Researcher: The target is Dabb, a stress responsive alpha-beta barrel domain protein from Euzebya.

Target sequence: MLTHIVLFDVDTPDNAEEVVRRLTEMAPKIDVVESLEVGRDVIGSDRSWQIGLIVKLADRDALDTYATHPEHVAVLEFIRAVVTRSAAVDFIS

Starting minibinder: SNEYELSYEEQASSLKTFLKNAEKKENMKKHAEEYKKLLKELKEVEGDEEKRKEVWKEAIYSFGGAV

Structure prediction before any mutation:
């Protein structure tokens, strides 16, 4: 199993809500997604990020399929327009 | 892979969008330069589906990551 985690900040709170909405709506359209959790940070400390995303996938091939999927690319175009910083980790377990 | 793949035109359009957005942000200048290189490479391999897929994956993974 591959776990894909992304943390990111965006330019406005309205855009943060829109990112969460788009990622939530995207998940059922991509059949390799075993699970997707996305949400806004509720703490707001100096070390906090604004948005957290966790995607579970079968393996690296499923990650490539997810990443290049047209539904994901459409969301990525929006996110890359509004993102101010991001970080990611991908691990096998 | 799954049932749907982007055409060269769709990939190029997305890369141009990535570039336009990165150029507006001072902290994304390195990303903008890489998107320019990838857009050029994508055109050079337009007719080679295997190489085009690799250039496209690099565009998706290299900056900001996939989401």
């Amino acid at each position: 199993m591959l776990t894909h985690i992304v943390l990111f900040d965006v330019d406005t709170p309205d855009n943060a809500e829109e990112v969460v909405r788009r990622l939530t709506e995207m998940a059922p359209k991509i059949d390799v997604v075993e699970s997707l959790e996305v949400g806004r940070d509720v703490i707001g400390s100096d070390r906090s990020w604004q948005i957290g995303l966790i995607v579970k996938l079968a393996d690296r091939d499923a990650l490539d399929t997810y990443a290049t999927h047209p539904e994901h690319v459409a969301v990525l175009e929006f996110i890359r327009a509004v993102v101010t910083r991001s970080a990611a980790v991908d691990f096998i377990s | 892979s799954n049932e749907y793949e982007l055409s060269y035109e769709e990939q190029a359009s997305s890369l141009k969008t990535f570039l336009k957005n990165a150029e507006k942000k001072e902290n994304m200048k390195k990303h903008a330069e890489e998107y320019k290189k990838l857009l050029k490479e994508l055109k050079e391999v337009e007719g080679d589906e295997e190489k085009r897929k690799e250039v496209w994956k690099e565009a998706i993974y290299s900056f900001g990551g996939a989401v």

Modeller: All structures and binding effects here are computed predictions, not laboratory measurements.

Researcher: Round one makes the binder replacements Glu3Arg, Leu6Met, Ser14His and Gly65Asp. Leu6 touches target Pro70 and Val73, while Ser14 and the Gly65 backbone hydrogen-bond to target Glu77 and Arg80 respectively. What happens?

Modeller: The set is predicted to be tolerated, without gain, so the starting design remains the parent, our running best. Met6 and His14 preserve the old contacts. Asp65 adds target Val83 and Ser86, with no evident net benefit.

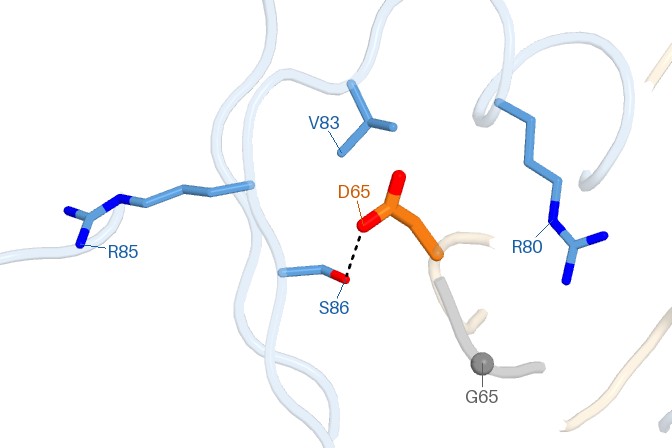
Gly65Asp, old side chain gray and new orange, with target Arg80, Val83 and Ser86 in blue. Only one of the repeated predictions is pictured each time, with dashes for its possible hydrogen bonds; a bond that most other predictions lack is treated as absent in the text.

Researcher: What about Ser1Arg, Leu6Asn, Ser14Gly and Met28Leu? Binder Ser1 has no stable partner, and Met28 grazes target Val83 and Thr84.

Modeller: The modelled interface deteriorates sharply. Asn6 hardly reaches target Pro70, and Gly14 loses the bond to target Glu77. Either loss could contribute.

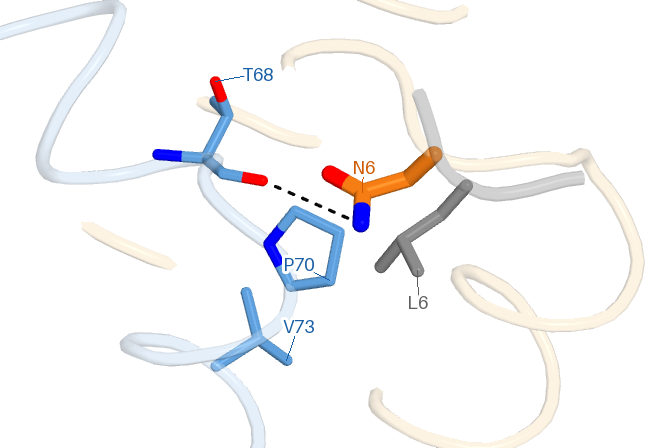
Leu6Asn beside target Thr68, Pro70 and Val73.

Researcher: Round three combines Tyr4Ser, Asn21Ser, Ile60Lys and Tyr61Thr. On the target, Tyr4 meets Pro70, Asn21 meets Ala81, and Ile60 and Tyr61 together cover Leu63, Ala67 and Leu76.

Modeller: This is predicted to be severely damaging, and no reliable binding arrangement emerges. Putting charged or smaller side chains on that hydrophobic patch is a plausible cause.

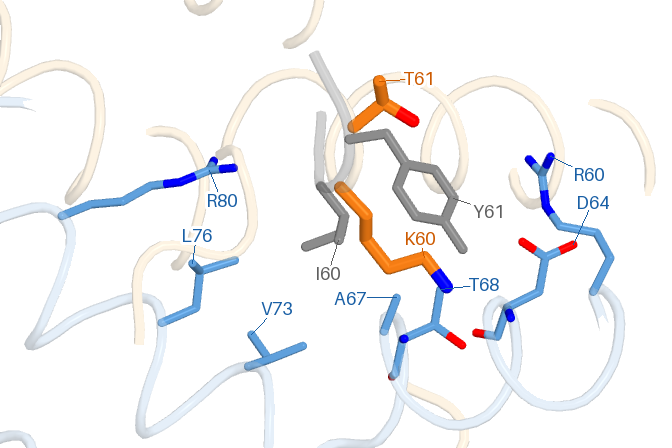
Ile60Lys and Tyr61Thr overlaid on the parent's pose, near target Asp64, Ala67 and Leu76.

Researcher: And Ser14Tyr alone, replacing the serine bonded to target Glu77?

Modeller: The modelled interface improves, and this becomes the parent. Tyr14 lies against target Val73, Ala74 and Glu77, while binder Thr17 picks up a hydrogen bond to that glutamate. The ring probably covers helix surface beyond serine's reach.

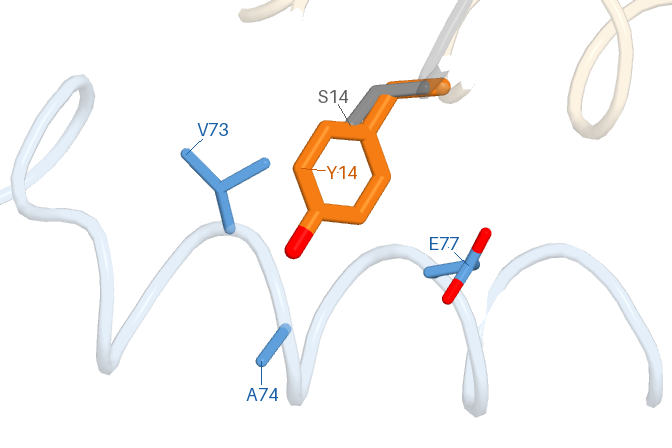
Ser14Tyr with target Val73, Ala74 and Glu77.

Researcher: Binder Gly64 only brushes target Ser86 and Ala88. What does Gly64His do?

Modeller: It is predicted to be tolerated but makes little difference, so the parent stays. His64 rests on target Arg80, which perhaps has enough partners already.

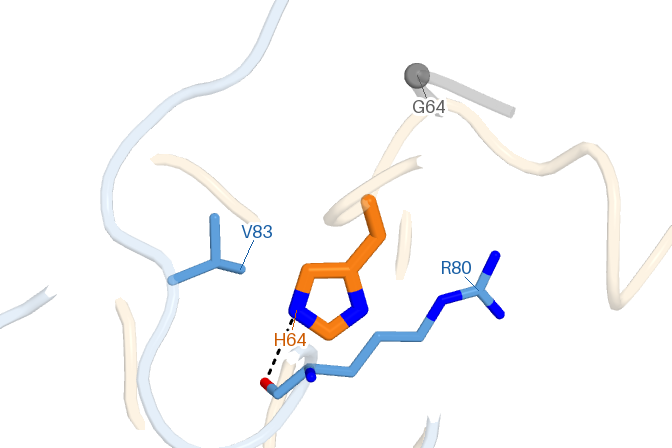
Gly64His near target Arg80 and Val83.

Researcher: Round six brings Asn21Tyr, Met28Phe, His31Asp and Ala59Val. Asn21 touches target Ala81, and Met28 target Val83 and Thr84. His31 has no regular partner, and the Ala59 backbone bonds to target Arg80.

Modeller: Together they are predicted to be advantageous, and all four enter the parent. Tyr21 spans target Glu77, Arg80 and Ala81, and binder Phe63 now leans on that arginine. Phe28 and Val59 keep their predecessors' contacts, while Asp31 stays unengaged. Broader aromatic coverage may help, though no replacement can be credited alone.

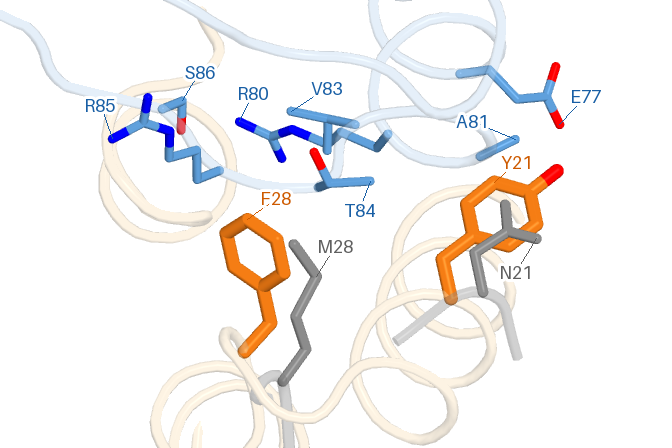
Met28Phe and Asn21Tyr with target Glu77, Arg80, Ala81, Val83 and Thr84.

Researcher: How about Phe18Tyr, Phe28Ala, Tyr35Lys and Tyr61Arg? Phe18 sits against target Leu76, Glu77 and Arg80, and Tyr35 hydrogen-bonds to that arginine.

Modeller: The combination is predicted to be highly damaging. The binder cannot be placed with confidence, possibly because four aromatic contacts change at once.

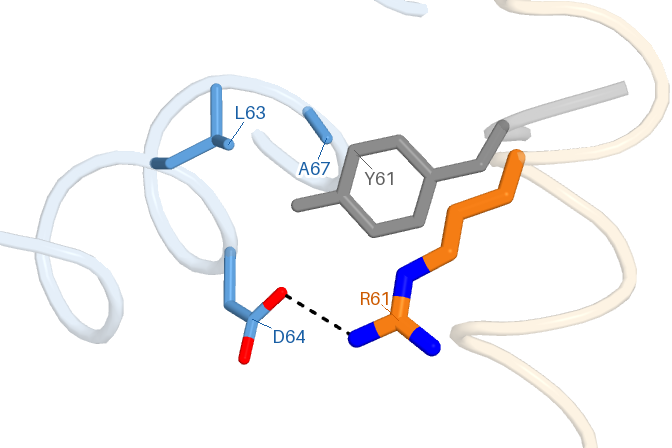
Tyr61Arg beside target Leu63, Asp64 and Ala67.

Researcher: Round eight has Leu6Arg, Phe18Tyr, Phe28Arg and Gly64Ser. In this parent, the Gly64 backbone bonds to target Ser86 and Ala87.

Modeller: The modelled interface deteriorates greatly, leaving no trustworthy pose to inspect. Arginines may suit the largely nonpolar sites poorly, but their effect is not isolated.

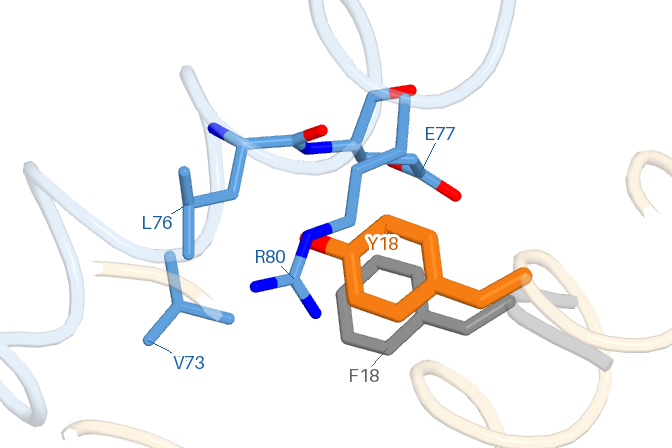
Phe18Tyr overlaid on the parent's pose, with target Leu76, Glu77 and Arg80.

Researcher: What follows from Tyr4Trp, Lys25Tyr, Asn27Tyr and Ile60Glu? Tyr4 now touches target His69, Lys25 and Asn27 bond to the target backbone, and Ile60 covers target Ala67 and Leu76.

Modeller: They are predicted to be very damaging. The new aromatics find contacts, but Glu60 loses target Leu76, and binder Leu6 loses its packing. A carboxylate probably fits that hydrophobic patch badly.

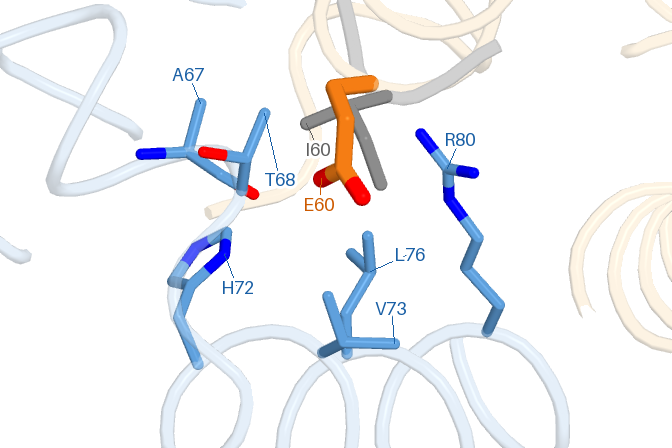
Ile60Glu among target Ala67, Leu76 and Arg80.

Researcher: Binder Trp56 lies against target Thr68 and Val73. How does Trp56Phe fare?

Modeller: The modelled interface deteriorates. Phe56 retains only target Val73, suggesting that the smaller ring cannot bridge both residues.

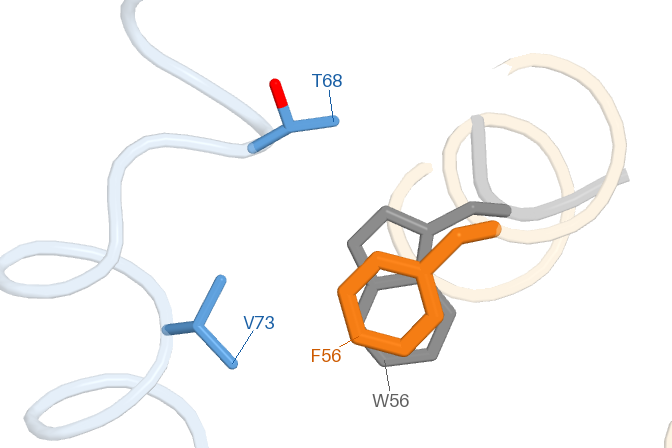
Trp56Phe with target Thr68 and Val73.

Researcher: Round eleven makes Tyr4Ile, Tyr14Met, Tyr21Gln and Lys57Ser. Tyr14 and Tyr21 share target Glu77, and Lys57 forms a salt bridge with target Asp64.

Modeller: Here the modelled interface deteriorates steeply. Met14 keeps its partners, but Ile4 disengages, Gln21 loses target Glu77, and the salt bridge disappears. These losses may add up.

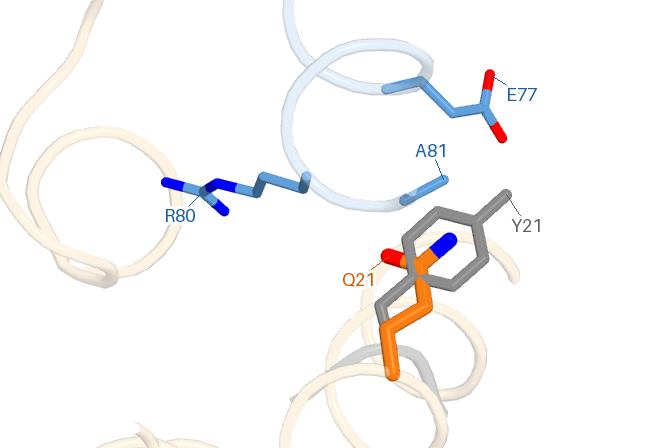
Tyr21Gln beside target Glu77, Arg80 and Ala81.

Researcher: And Phe18Tyr by itself, at the ring touching target Leu76, Glu77 and Arg80?

Modeller: That one hydroxyl is predicted to be severely damaging. Tyr18 keeps target Glu77 and Arg80 but loses Leu76, perhaps because the site cannot accommodate a polar tip. This could also account for much of rounds seven and eight.

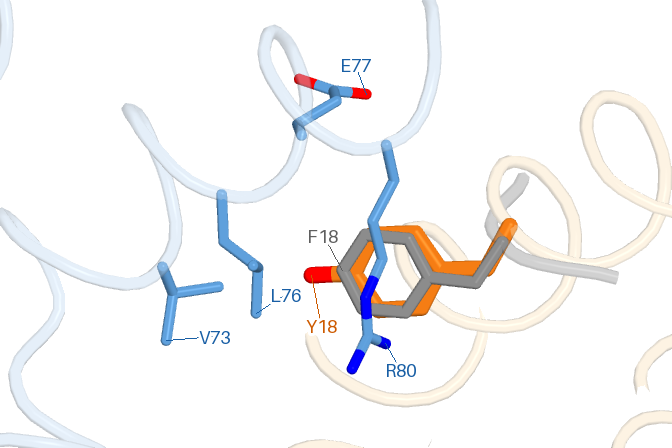
Phe18Tyr with target Val73, Leu76, Glu77 and Arg80.

Researcher: Next come Tyr14Phe, Tyr61Ala, Phe63Gln and Ala66Val. Phe63 covers target Arg80 and Val83, and the Ala66 backbone bonds to target Arg80 and Ser86.

Modeller: The modelled interface deteriorates badly. Gln63 and Val66 reach target Leu76, but neither bonds to target Ser86, and Ala61 makes no lasting contact. Phe14 keeps its partners, so I suspect the other replacements.

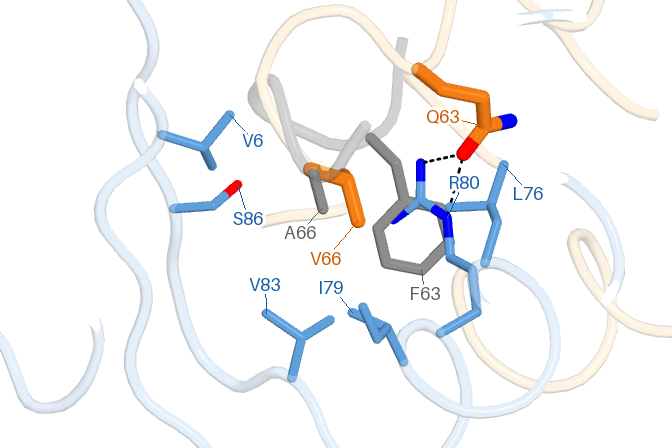
Ala66Val and Phe63Gln near target Leu76, Arg80, Val83 and Ser86.

Researcher: What of Tyr4Asp, Trp56Ile, Phe63Pro and Gly64Ala? The old residues' target partners include His69, Val73, Arg80 and Ala87 respectively.

Modeller: This set is predicted to be strongly damaging. Asp4 gains a hydrogen bond to target His69, but Ile56 only grazes the target, Pro63 loses the ring's packing, and Ala64 loses the backbone bonds. Those losses probably outweigh the gain.

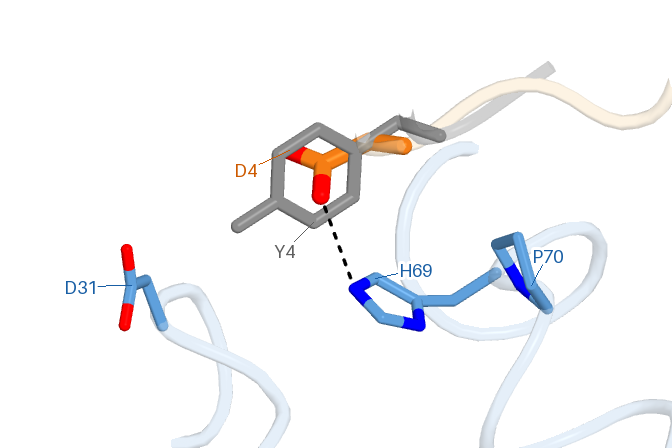
Tyr4Asp with target Asp31, His69 and Pro70.

Researcher: Round fifteen is Phe28Gly, at the ring resting on target Val83 and Thr84.

Modeller: It is predicted to be damaging. Gly28 holds no stable contact, and binder Lys25 and Asn27 lose bonds to the target backbone. The side chain may steady this whole loop.

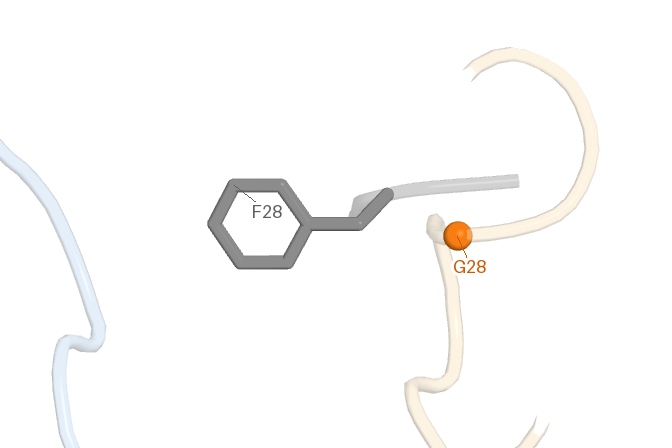
Phe28Gly, with no target residue near enough to be drawn.

Researcher: And Ala66Leu, where the binder backbone bonds to target Arg80 and Ser86?

Modeller: Leucine is predicted to be tolerated, about level with the parent, which stays. It touches target Ile79, Val83 and Ser86 but gives up the hydrogen bond to that serine, possibly an even trade.

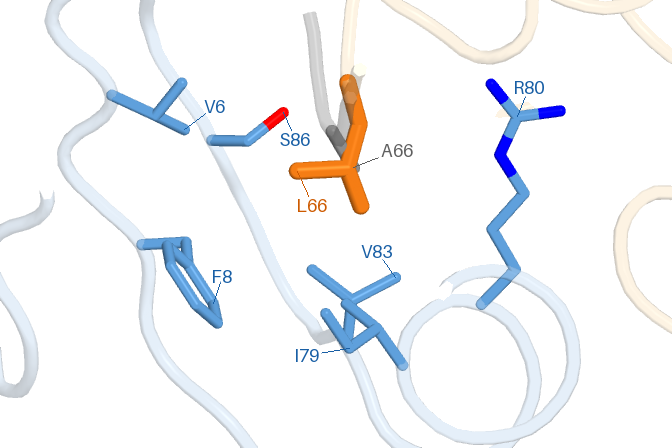
Ala66Leu among target Ile79, Arg80, Val83 and Ser86.

Researcher: Binder Tyr61 covers target Leu63 and Ala67 and hydrogen-bonds to target Asp64. What does Tyr61Arg do alone?

Modeller: The modelled interface deteriorates. Arg61 merely brushes target Asp64 and Arg80, so a charge complementary to the aspartate apparently cannot replace the ring's packing.

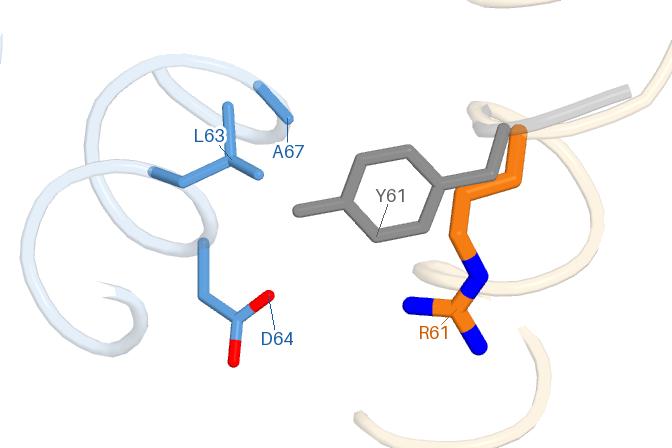
Tyr61Arg with target Leu63, Asp64 and Ala67.

Researcher: Which design is best overall?

Modeller: The parent from round six, carrying Ser14Tyr, Asn21Tyr, Met28Phe, His31Asp and Ala59Val. It is predicted to be far better than the start, with a confidently modelled interface.

Its sequence: SNEYELSYEEQASYLKTFLKYAEKKENFKKDAEEYKKLLKELKEVEGDEEKRKEVWKEVIYSFGGAV

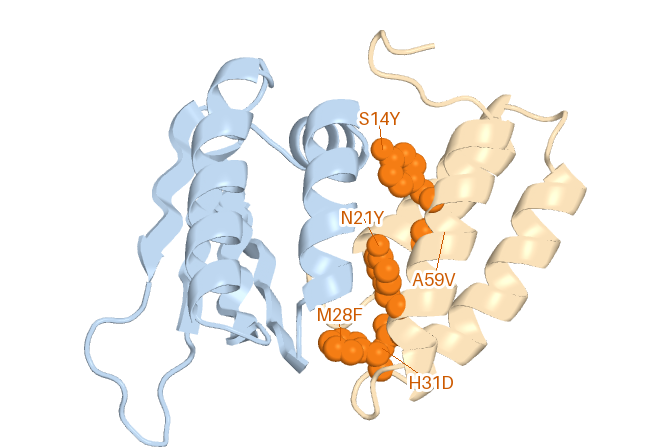
The final complex, target pale blue and binder pale orange, with side chains changed from the start as orange spheres.

Researcher: What does this target want from a binder?

Modeller: The predictions favor broad hydrophobic and aromatic coverage of its helices. Single replacements support binder Tyr14 over target Val73 and Glu77, Phe18 against target Leu76, Trp56 across target Thr68 and Val73, and Tyr61 on target Leu63 and Ala67. They also favor a substantial side chain, such as Phe28, by target Val83. Support for binder Leu6, Tyr21, Ile60 and Phe63 comes only from combined replacements.

The favored model also keeps the Lys57 salt bridge to target Asp64, surrounds target Arg80 with rings and hydrogen bonds, and bonds binder loops to the target strand from Thr84 to Ala87. The predictions argue against a hydroxyl on binder Phe18, against shrinking the contacting rings and, less certainly, against charges on the hydrophobic patches. Extra contacts at binder positions 64 and 66 bring no predicted gain by themselves.